# Shaping a nanobody against a TOPRIM domain

The target is the Topoisomerase 6 subunit A/Spo11 TOPRIM domain-containing protein.

Target sequence: MSLPVVILTDGDVYGEHIAMVIKSGSANAAHLRELTVPDAKWVGVWATDIEKYKLPTIPMTESDIKRCHDLKKDPRYQDGIWKKELEVFLKIKRKAELEAFSKYGLTNITDKYLPQKLELAKSL

Starting nanobody, numbered sequentially along its chain: EVQLVESGGGVVQPGGSLRLSCAASGFGFIIDIMYWYRQAAGIERELIARILSDGSTYYVDSVKGRFTISRDNSENTMYLQMNSLRAEDTGLYYCAALPRYPRYNVHMLYWGQGTLVTVSS

Backbone model:
């Protein structure tokens, strides 16, 4: 019984798209082909995690907003978590950097956040 | 892609010891943290210990004082020394690692296949 690979990215539209490309593959992102894992589960950082975990954030840029609107046209973003999280990013207009979890944040990720996400991934 | 291979599982009597190993292979990443999880029959997989690249450790209460996690960063290999084993320690022991890919700004969690530990009376 294999366990799923789990993907953890920055909590922004670019991170969401990296997770999508790792799962679906892309000729335009050949440098990511080395990481392609279709069965991987994206568990964070989600836009919905920002409020749930009270994450520090910064404002989305005009490029971030444009990227969200561009991705809404992509068929892969028309359903499920991909649609949901994209819409929440556009609603809140905030993003969270994984590196904001600096040295002290790494232990918060490793000891609290990631274990909770691994439990969630079992049902994804 | 990262591959994790566990070894060292087996059958042991209560009170005995086993040493598990987990070797990580691959290129293009840095492994900041490695984990040991276990899964007993009919029970959810549980974290039992983790170790950071700086040597910092964490143990759940049920193994604290009996299990020791360590790692060799130069070989990307992690160990779990299990002493004073009990029947409730029986289960599949999984290695996990969270490599960081700085070029892509992503972390990915990979799992080993598991190594069976049986503590039989």
């Amino acid at each position: 019984m294999s366990l799923p690979v789990v993907i953890l990215t920055d909590g922004d539209v670019y991170g969401e798209h990296i997770a999508m490309v790792i799962k679906s593959g892309s000729a335009n992102a050949a440098h990511l082909r080395e990481l392609t894992v279709p069965d991987a589960k994206w568990v964070g950082v989600w836009a919905t995690d920002i409020e749930k975990y009270k994450l520090p954030t910064i404002p989305m840029t005009e490029s971030d907003i444009k990227r969200c609107h561009d991705l809404k046209k992509d068929p892969r973003y028309q359903d499920g978590i991909w649609k949901k999280e994209l819409e929440v990013f556009l609603k809140i207009k905030r993003k969270a950097e994984l590196e904001a979890f600096s040295k002290y944040g790494l232990t918060n990720i490793t000891d609290k956040y990631l274990p909770q996400k691994l439990e969630l991934a079992k049902s994804l | 892609e990262v591959q994790l291979v566990e070894s060292g599982g087996g059958v042991v009597q209560p009170g005995g010891s086993l040493r598990l190993s987990c070797a990580a292979s691959g290129f293009g990443f840095i492994i900041d943290i490695m984990y040991w999880y276990r899964q007993a029959a009919g029970i959810e997989r549980e974290l039992i210990a983790r170790i950071l690249s700086d040597g910092s450790t964490y143990y759940v209460d049920s193994v604290k004082g009996r299990f020791t996690i360590s790692r060799d960063n130069s070989e990307n290999t992690m160990y779990l020394q299990m002493n004073s084993l009990r029947a409730e320690d029986t289960g599949l022991y999984y290695c996990a690692a969270l490599p960081r890919y700085p070029r892509y700004n992503v972390h990915m969690l990979y799992w080993g296949q598991g190594t069976l530990v049986t503590v039989s009376s």

All structures and outcomes here are computed rather than measured, and real binding may differ.

## The CDR2 salt bridge and the CDR3 tyrosines

The first mutant makes two swaps in the starting nanobody, our initial parent sequence: R50->F and Y110->P. R50, in CDR2, forms a salt bridge with target D111, and Y110, in CDR3, rests against target V5. The pair is computed to be very unfavorable, leaving no reliable binding pose. Phenylalanine cannot pair with a carboxylate, and proline may distort the backbone beside a target strand, so either could be responsible.

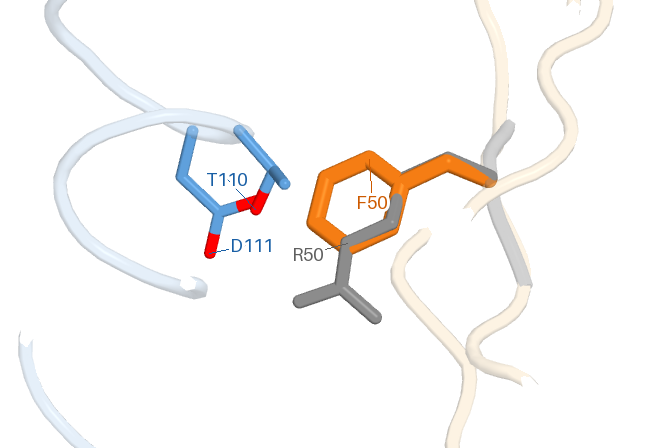
R50->F overlaid on the parent's pose, with the old side chain in gray, the new one in orange, and target T110 and D111 in blue. Here and below, any dashes link polar atoms that lie close in one sampled model; the discussion ignores those that don't recur across predictions.

Next, R50->K puts a different positive residue opposite target D111, while Y101->V replaces a CDR3 ring touching target L35. This mutant ranks far lower and cannot be placed with confidence. Lysine may lack arginine's reach and hydrogen-bonding geometry, or valine may be too small to replace the ring.

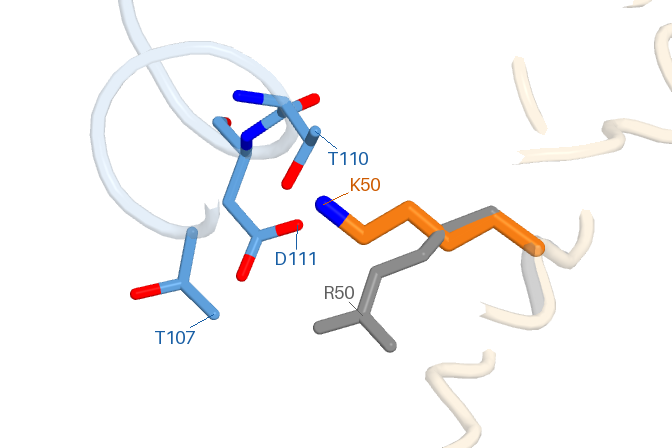
R50->K overlaid on the parent's pose, beside target T107, T110 and D111.

Y104->L and M108->V both lie in CDR3, where Y104 contacts target H31, L32 and L35, and M108 contacts target V5, I22 and L35. The mutant underperforms in silico, and its pose is uncertain. Both replacements are hydrophobic but smaller, so they may cover this surface less fully.

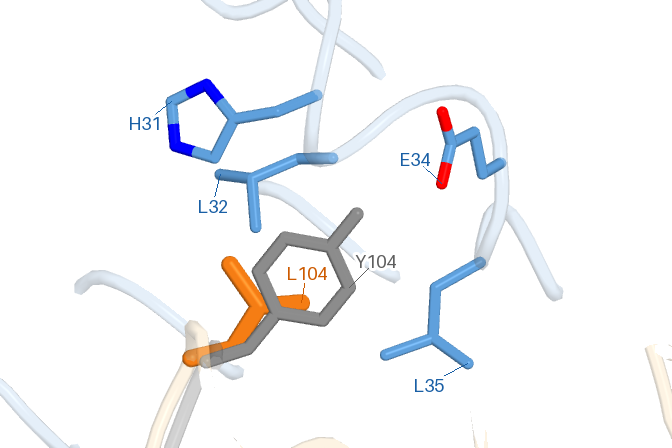
Y104->L beside target H31, L32, E34 and L35.

Y35->M changes a CDR1 residue that grazes target T110 and L114, and Y104->R replaces the ring against target H31, L32 and L35. Together they are predicted to weaken binding greatly. No dependable pose emerges. A charge beside the target's leucines could be costly, though the CDR1 swap may also contribute.

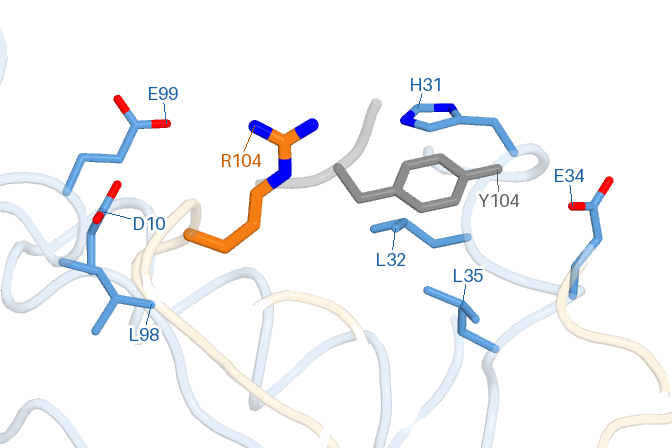
Y104->R overlaid on the parent's pose, among target residues including D10, H31, L32, L35 and E99.

## CDR1 and CDR2 along the target helix

I33->L alters a CDR1 side chain lying against target T110, and L52->T alters a CDR2 residue with no consistent target contact. The mutant ranks far higher and becomes the parent sequence. L33 now meets target L106, and T52 brushes target T107. Binder Y35 gains a hydrogen bond to target T110, binder L47 reaches target D111, and binder E44 no longer sits close to the like-charged target E119. The binder may seat better along this helical surface, but the comparison cannot divide credit between the swaps.

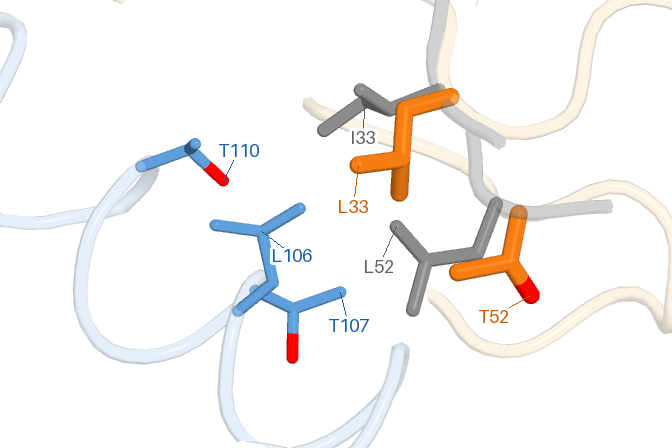
I33->L and L52->T with target L106, T107 and T110.

In CDR2, S53->N changes a residue without a steady partner, while Y58->K replaces a ring leaning on target D111. The combination is computed to be strongly unfavorable. K58 does form a salt bridge with target D111, but binder L47 loses that aspartate and binder Y37 loses target L118. A new charge pair apparently need not repay lost packing.

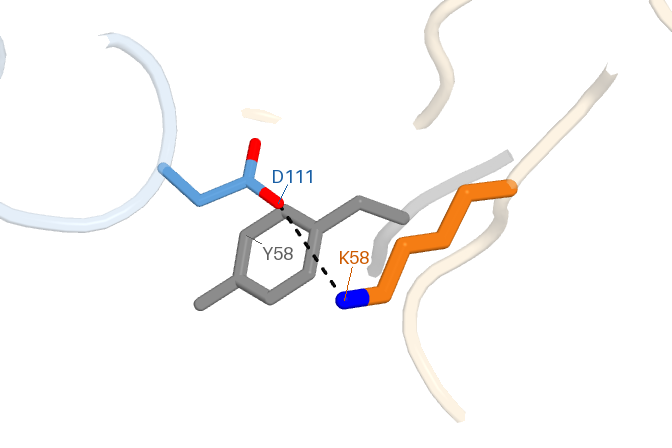
Y58->K next to target D111.

## CDR3 at the target strand, and the flanking charges

Y104->H changes the ring that now touches target I18, H31 and L32. It comes with L109->F, at a residue that makes backbone hydrogen bonds with target V6 and fits its side chain against target V6 and L118. The mutant underperforms badly in silico, with no trustworthy pose. Phenylalanine might crowd the strand pairing, or histidine might offer too little nonpolar surface.

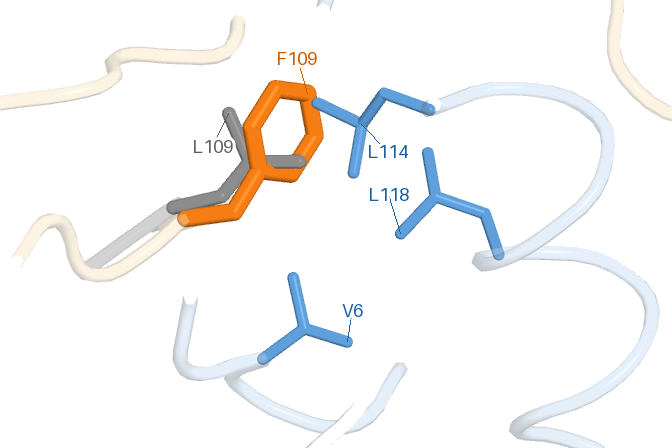
L109->F among target V6, L114 and L118.

R50->S and R100->K replace two arginines: R50 touches target T107 and pairs with target D111, while R100 pairs with target E99. This mutant ranks much lower. K100 preserves its salt bridge, but S50 only skims target T110, and binder Y35 and L47 lose contacts nearby. That pattern makes the swap at position 50 the likelier cause.

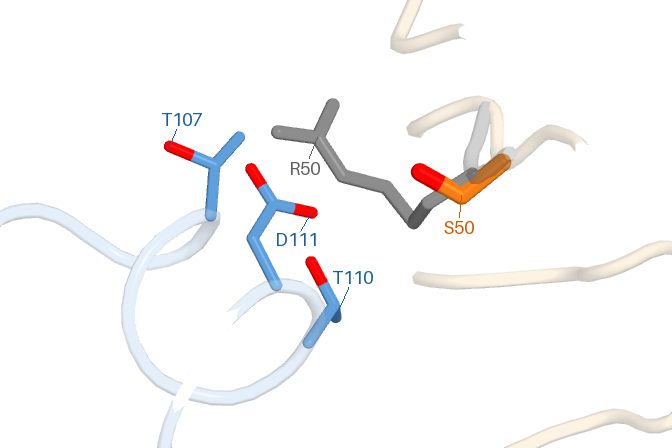
R50->S with target T107, T110 and D111.

P99->V changes a CDR3 proline with no regular target contact. Alongside it, H107->D changes a residue that pairs through its backbone with target L8 and touches target L106. Binding is predicted to weaken sharply, and the pose becomes unreliable. A carboxylate probably suits these leucine surroundings poorly, and losing proline may also loosen the loop.

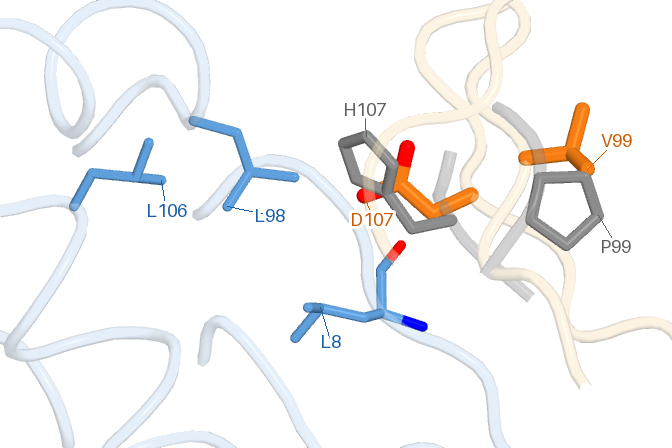
H107->D and P99->V with target L8, L98 and L106.

M108->V now appears alone, shortening the side chain that contacts target V5 and I22. The swap is computed to be highly unfavorable. V108 makes only glancing contact with target V5, V6 and L35, which suggests that valine is too short to fill this hydrophobic site.

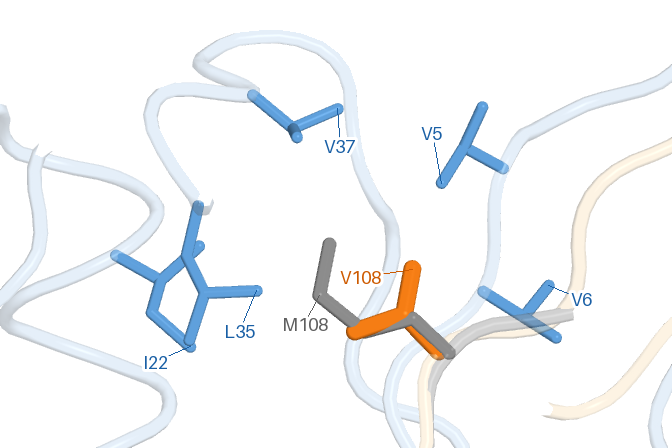
M108->V among target V5, V6, I22, L35 and V37.

M108->L replaces the same methionine, against target V5 and I22, with another branched residue. It is predicted to strengthen binding and enters the parent sequence. L108 nestles against target V5, I7 and L35, although binder E44 loses its salt bridge to target K122. Leucine extends further than valine and is less flexible than methionine, which may give it a better fit.

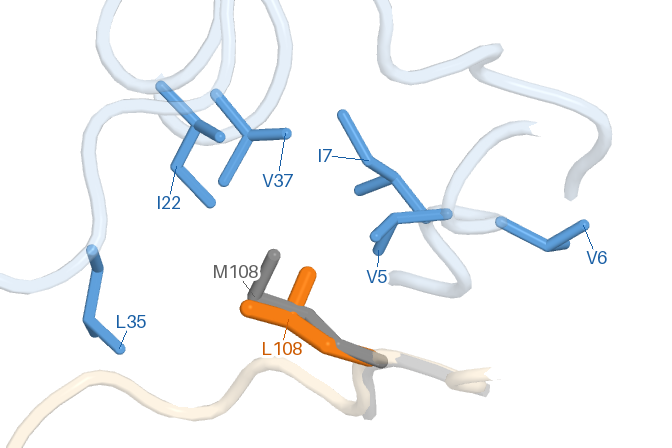
M108->L among target V5, V6, I7, I22, L35 and V37.

R50->F returns with Y58->F. In the parent, R50 contacts target T107 and bridges to target D111, while Y58 lies against target D111 and K112. The mutant ranks far lower. F50 touches target T107 and T110, and F58 stays on target D111, but the salt bridge is gone, as is binder Y35's hydrogen bond to target T110. Nonpolar contact seems a poor substitute on this polar patch.

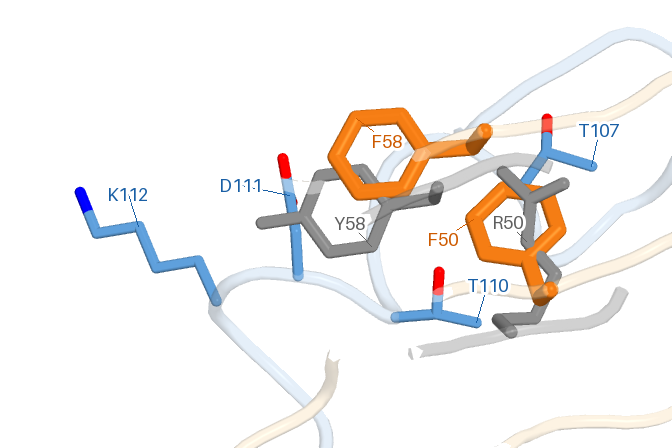
R50->F and Y58->F facing target T107, T110, D111 and K112.

R100->Y replaces the arginine paired with target E99, and H107->I replaces the histidine that bonds to the backbone of target L8 and touches target L106. The mutant outperforms the parent sequence in silico, and both swaps carry forward. Y100 has no steady partner, whereas I107 keeps the backbone pairing and sets its side chain against both target leucines. Binder L33 shifts from target L106 to T110, and binder Y35 gains hydrogen bonds to the backbone of target T110 and D111. A hydrophobic, strand-favoring isoleucine is a plausible explanation, though neither swap is tested alone.

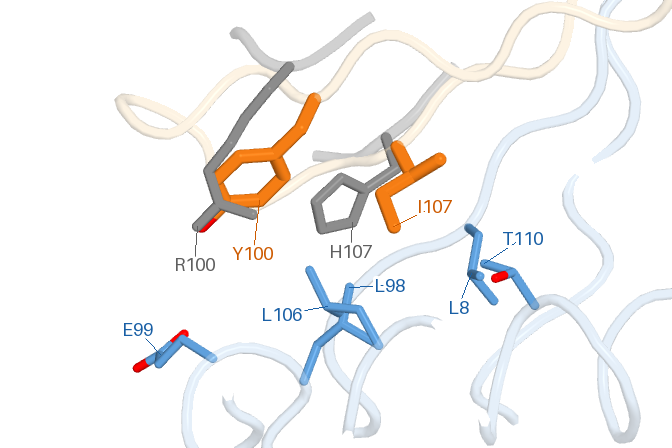
H107->I and R100->Y with target L8, L98, E99, L106 and T110.

S56->N changes a CDR2 residue with no lasting target contact, and L108->V shortens the leucine now touching target I7. A large weakening of binding is predicted. N56 remains unengaged, and V108 merely grazes target V5 and V6. Given the earlier result for valine alone, lost reach at position 108 is the likely cause.

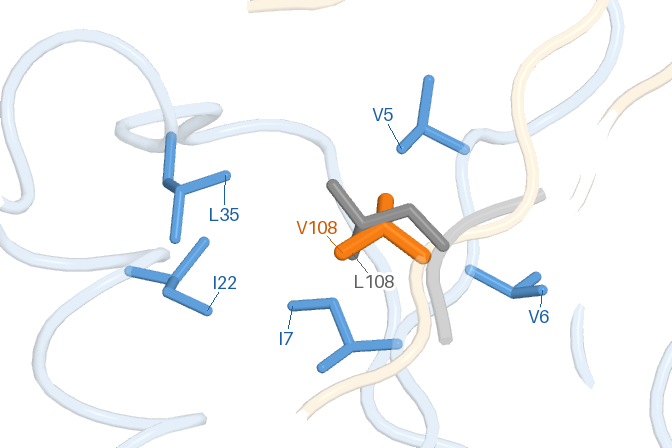
L108->V among target V5, V6, I7, I22 and L35.

## Around target T110 and the edge of CDR2

L33->I restores the original residue where leucine contacts target T110. The reversal ranks lower. I33 touches both target L106 and T110, but binder Y35 loses its packing against target T110 and its hydrogen bonds to the backbone of target T110 and D111. Leucine's advantage may therefore lie in how it lets a neighbor sit.

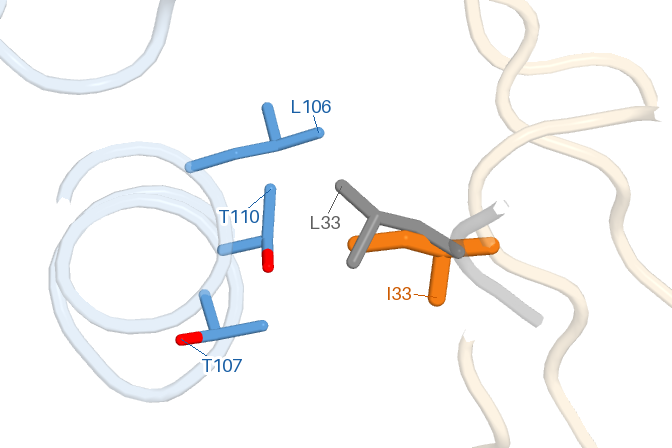
L33->I beside target L106, T107 and T110.

S56->Y puts a large ring in place of a serine with no consistent target contact. The swap is computed to be roughly neutral, and the parent sequence keeps serine. Y56 finds no stable partner either, which probably explains the indifference.

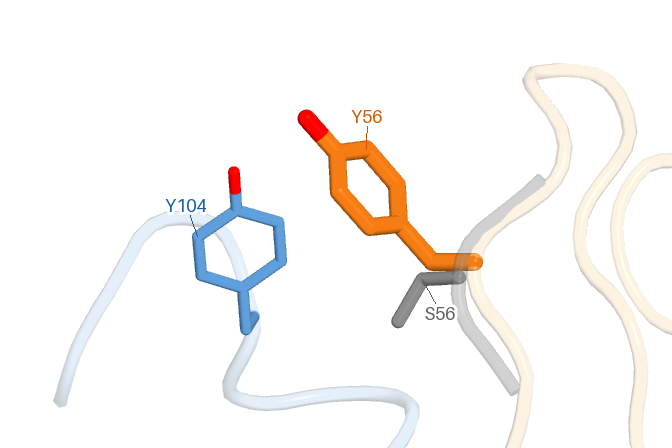
S56->Y shown with the target's Y104.

L33->I, at the contact with target T110, is now combined with I107->M, at the contact with target L8 and L106. This mutant underperforms in silico. M107 retains the backbone pairing, but its side chain turns to target L98, and binder Y35 again loses hydrogen bonds. Since L33->I is unfavorable alone, methionine's own effect is unclear.

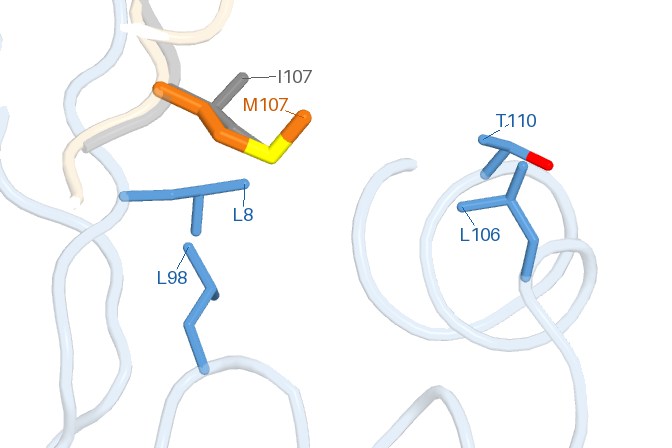
I107->M with target L8, L98, L106 and T110.

L33->D and Y110->K introduce charges where the binder touches target T110 and V5, respectively. The mutant ranks far lower, and its placement is uncertain. Either charge might have to shed water without finding a compensating partner.

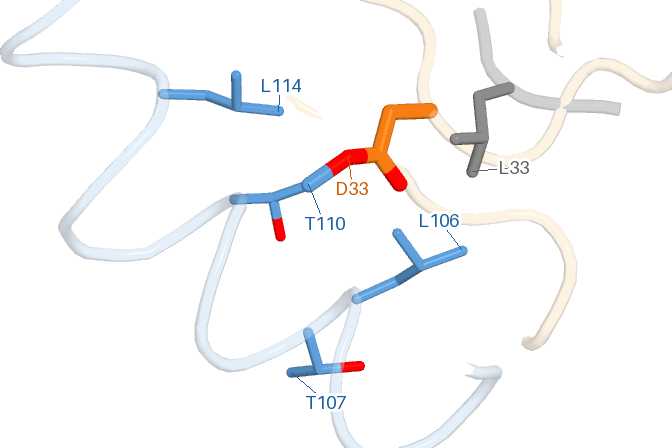
L33->D beside target L106, T107, T110 and L114.

## The interface as a whole

The best design carries I33->L, L52->T, R100->Y, H107->I and M108->L. It ranks far higher than the starting nanobody, and its interface is predicted with confidence.

Final sequence: EVQLVESGGGVVQPGGSLRLSCAASGFGFIIDLMYWYRQAAGIERELIARITSDGSTYYVDSVKGRFTISRDNSENTMYLQMNSLRAEDTGLYYCAALPYYPRYNVILLYWGQGTLVTVSS

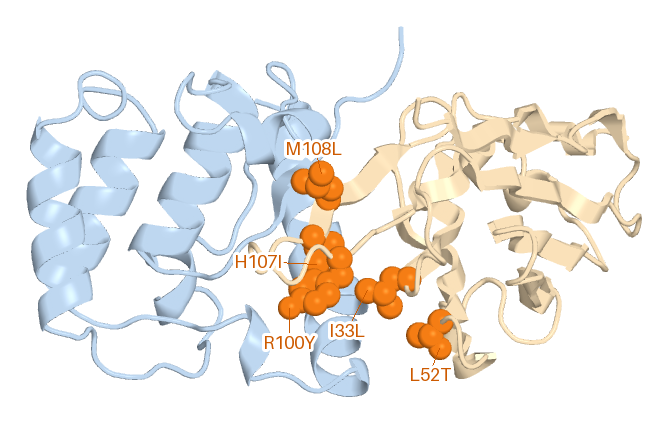
The final complex, with the target in pale blue, the binder in pale orange, and side chains that differ from the start as orange spheres.

The predictions favor a CDR3 that pairs with the target's strand, joining the backbones of binder I107 and L109 to target L8 and V6. Hydrophobic side chains suit this stretch. The clearest preference is at binder position 108, where leucine ranks above methionine and valine far below. Around it, the best design keeps V106 against target T9 and I18, and polar N105 bonded to target D10 and E99. Binder aromatics cover the flanks: Y101 and Y104 around target L35, Y110 on target V5, and W111 on target L3 and L118.

Along the helix bearing target T110 and D111, the predictions favor leucine over isoleucine at binder position 33, together with a hydrogen-bonding Y35, the R50 salt bridge and the Y58 ring. Binder position 56 tolerates serine or tyrosine, and the salt bridge from position 100 appears dispensable.

The predictions argue most directly against valine at binder position 108. With less certainty, because these swaps come only in pairs, they also discourage replacing binder R50 or Y104, placing phenylalanine at 109 or proline at 110, and putting charges at 33, 107 or 110.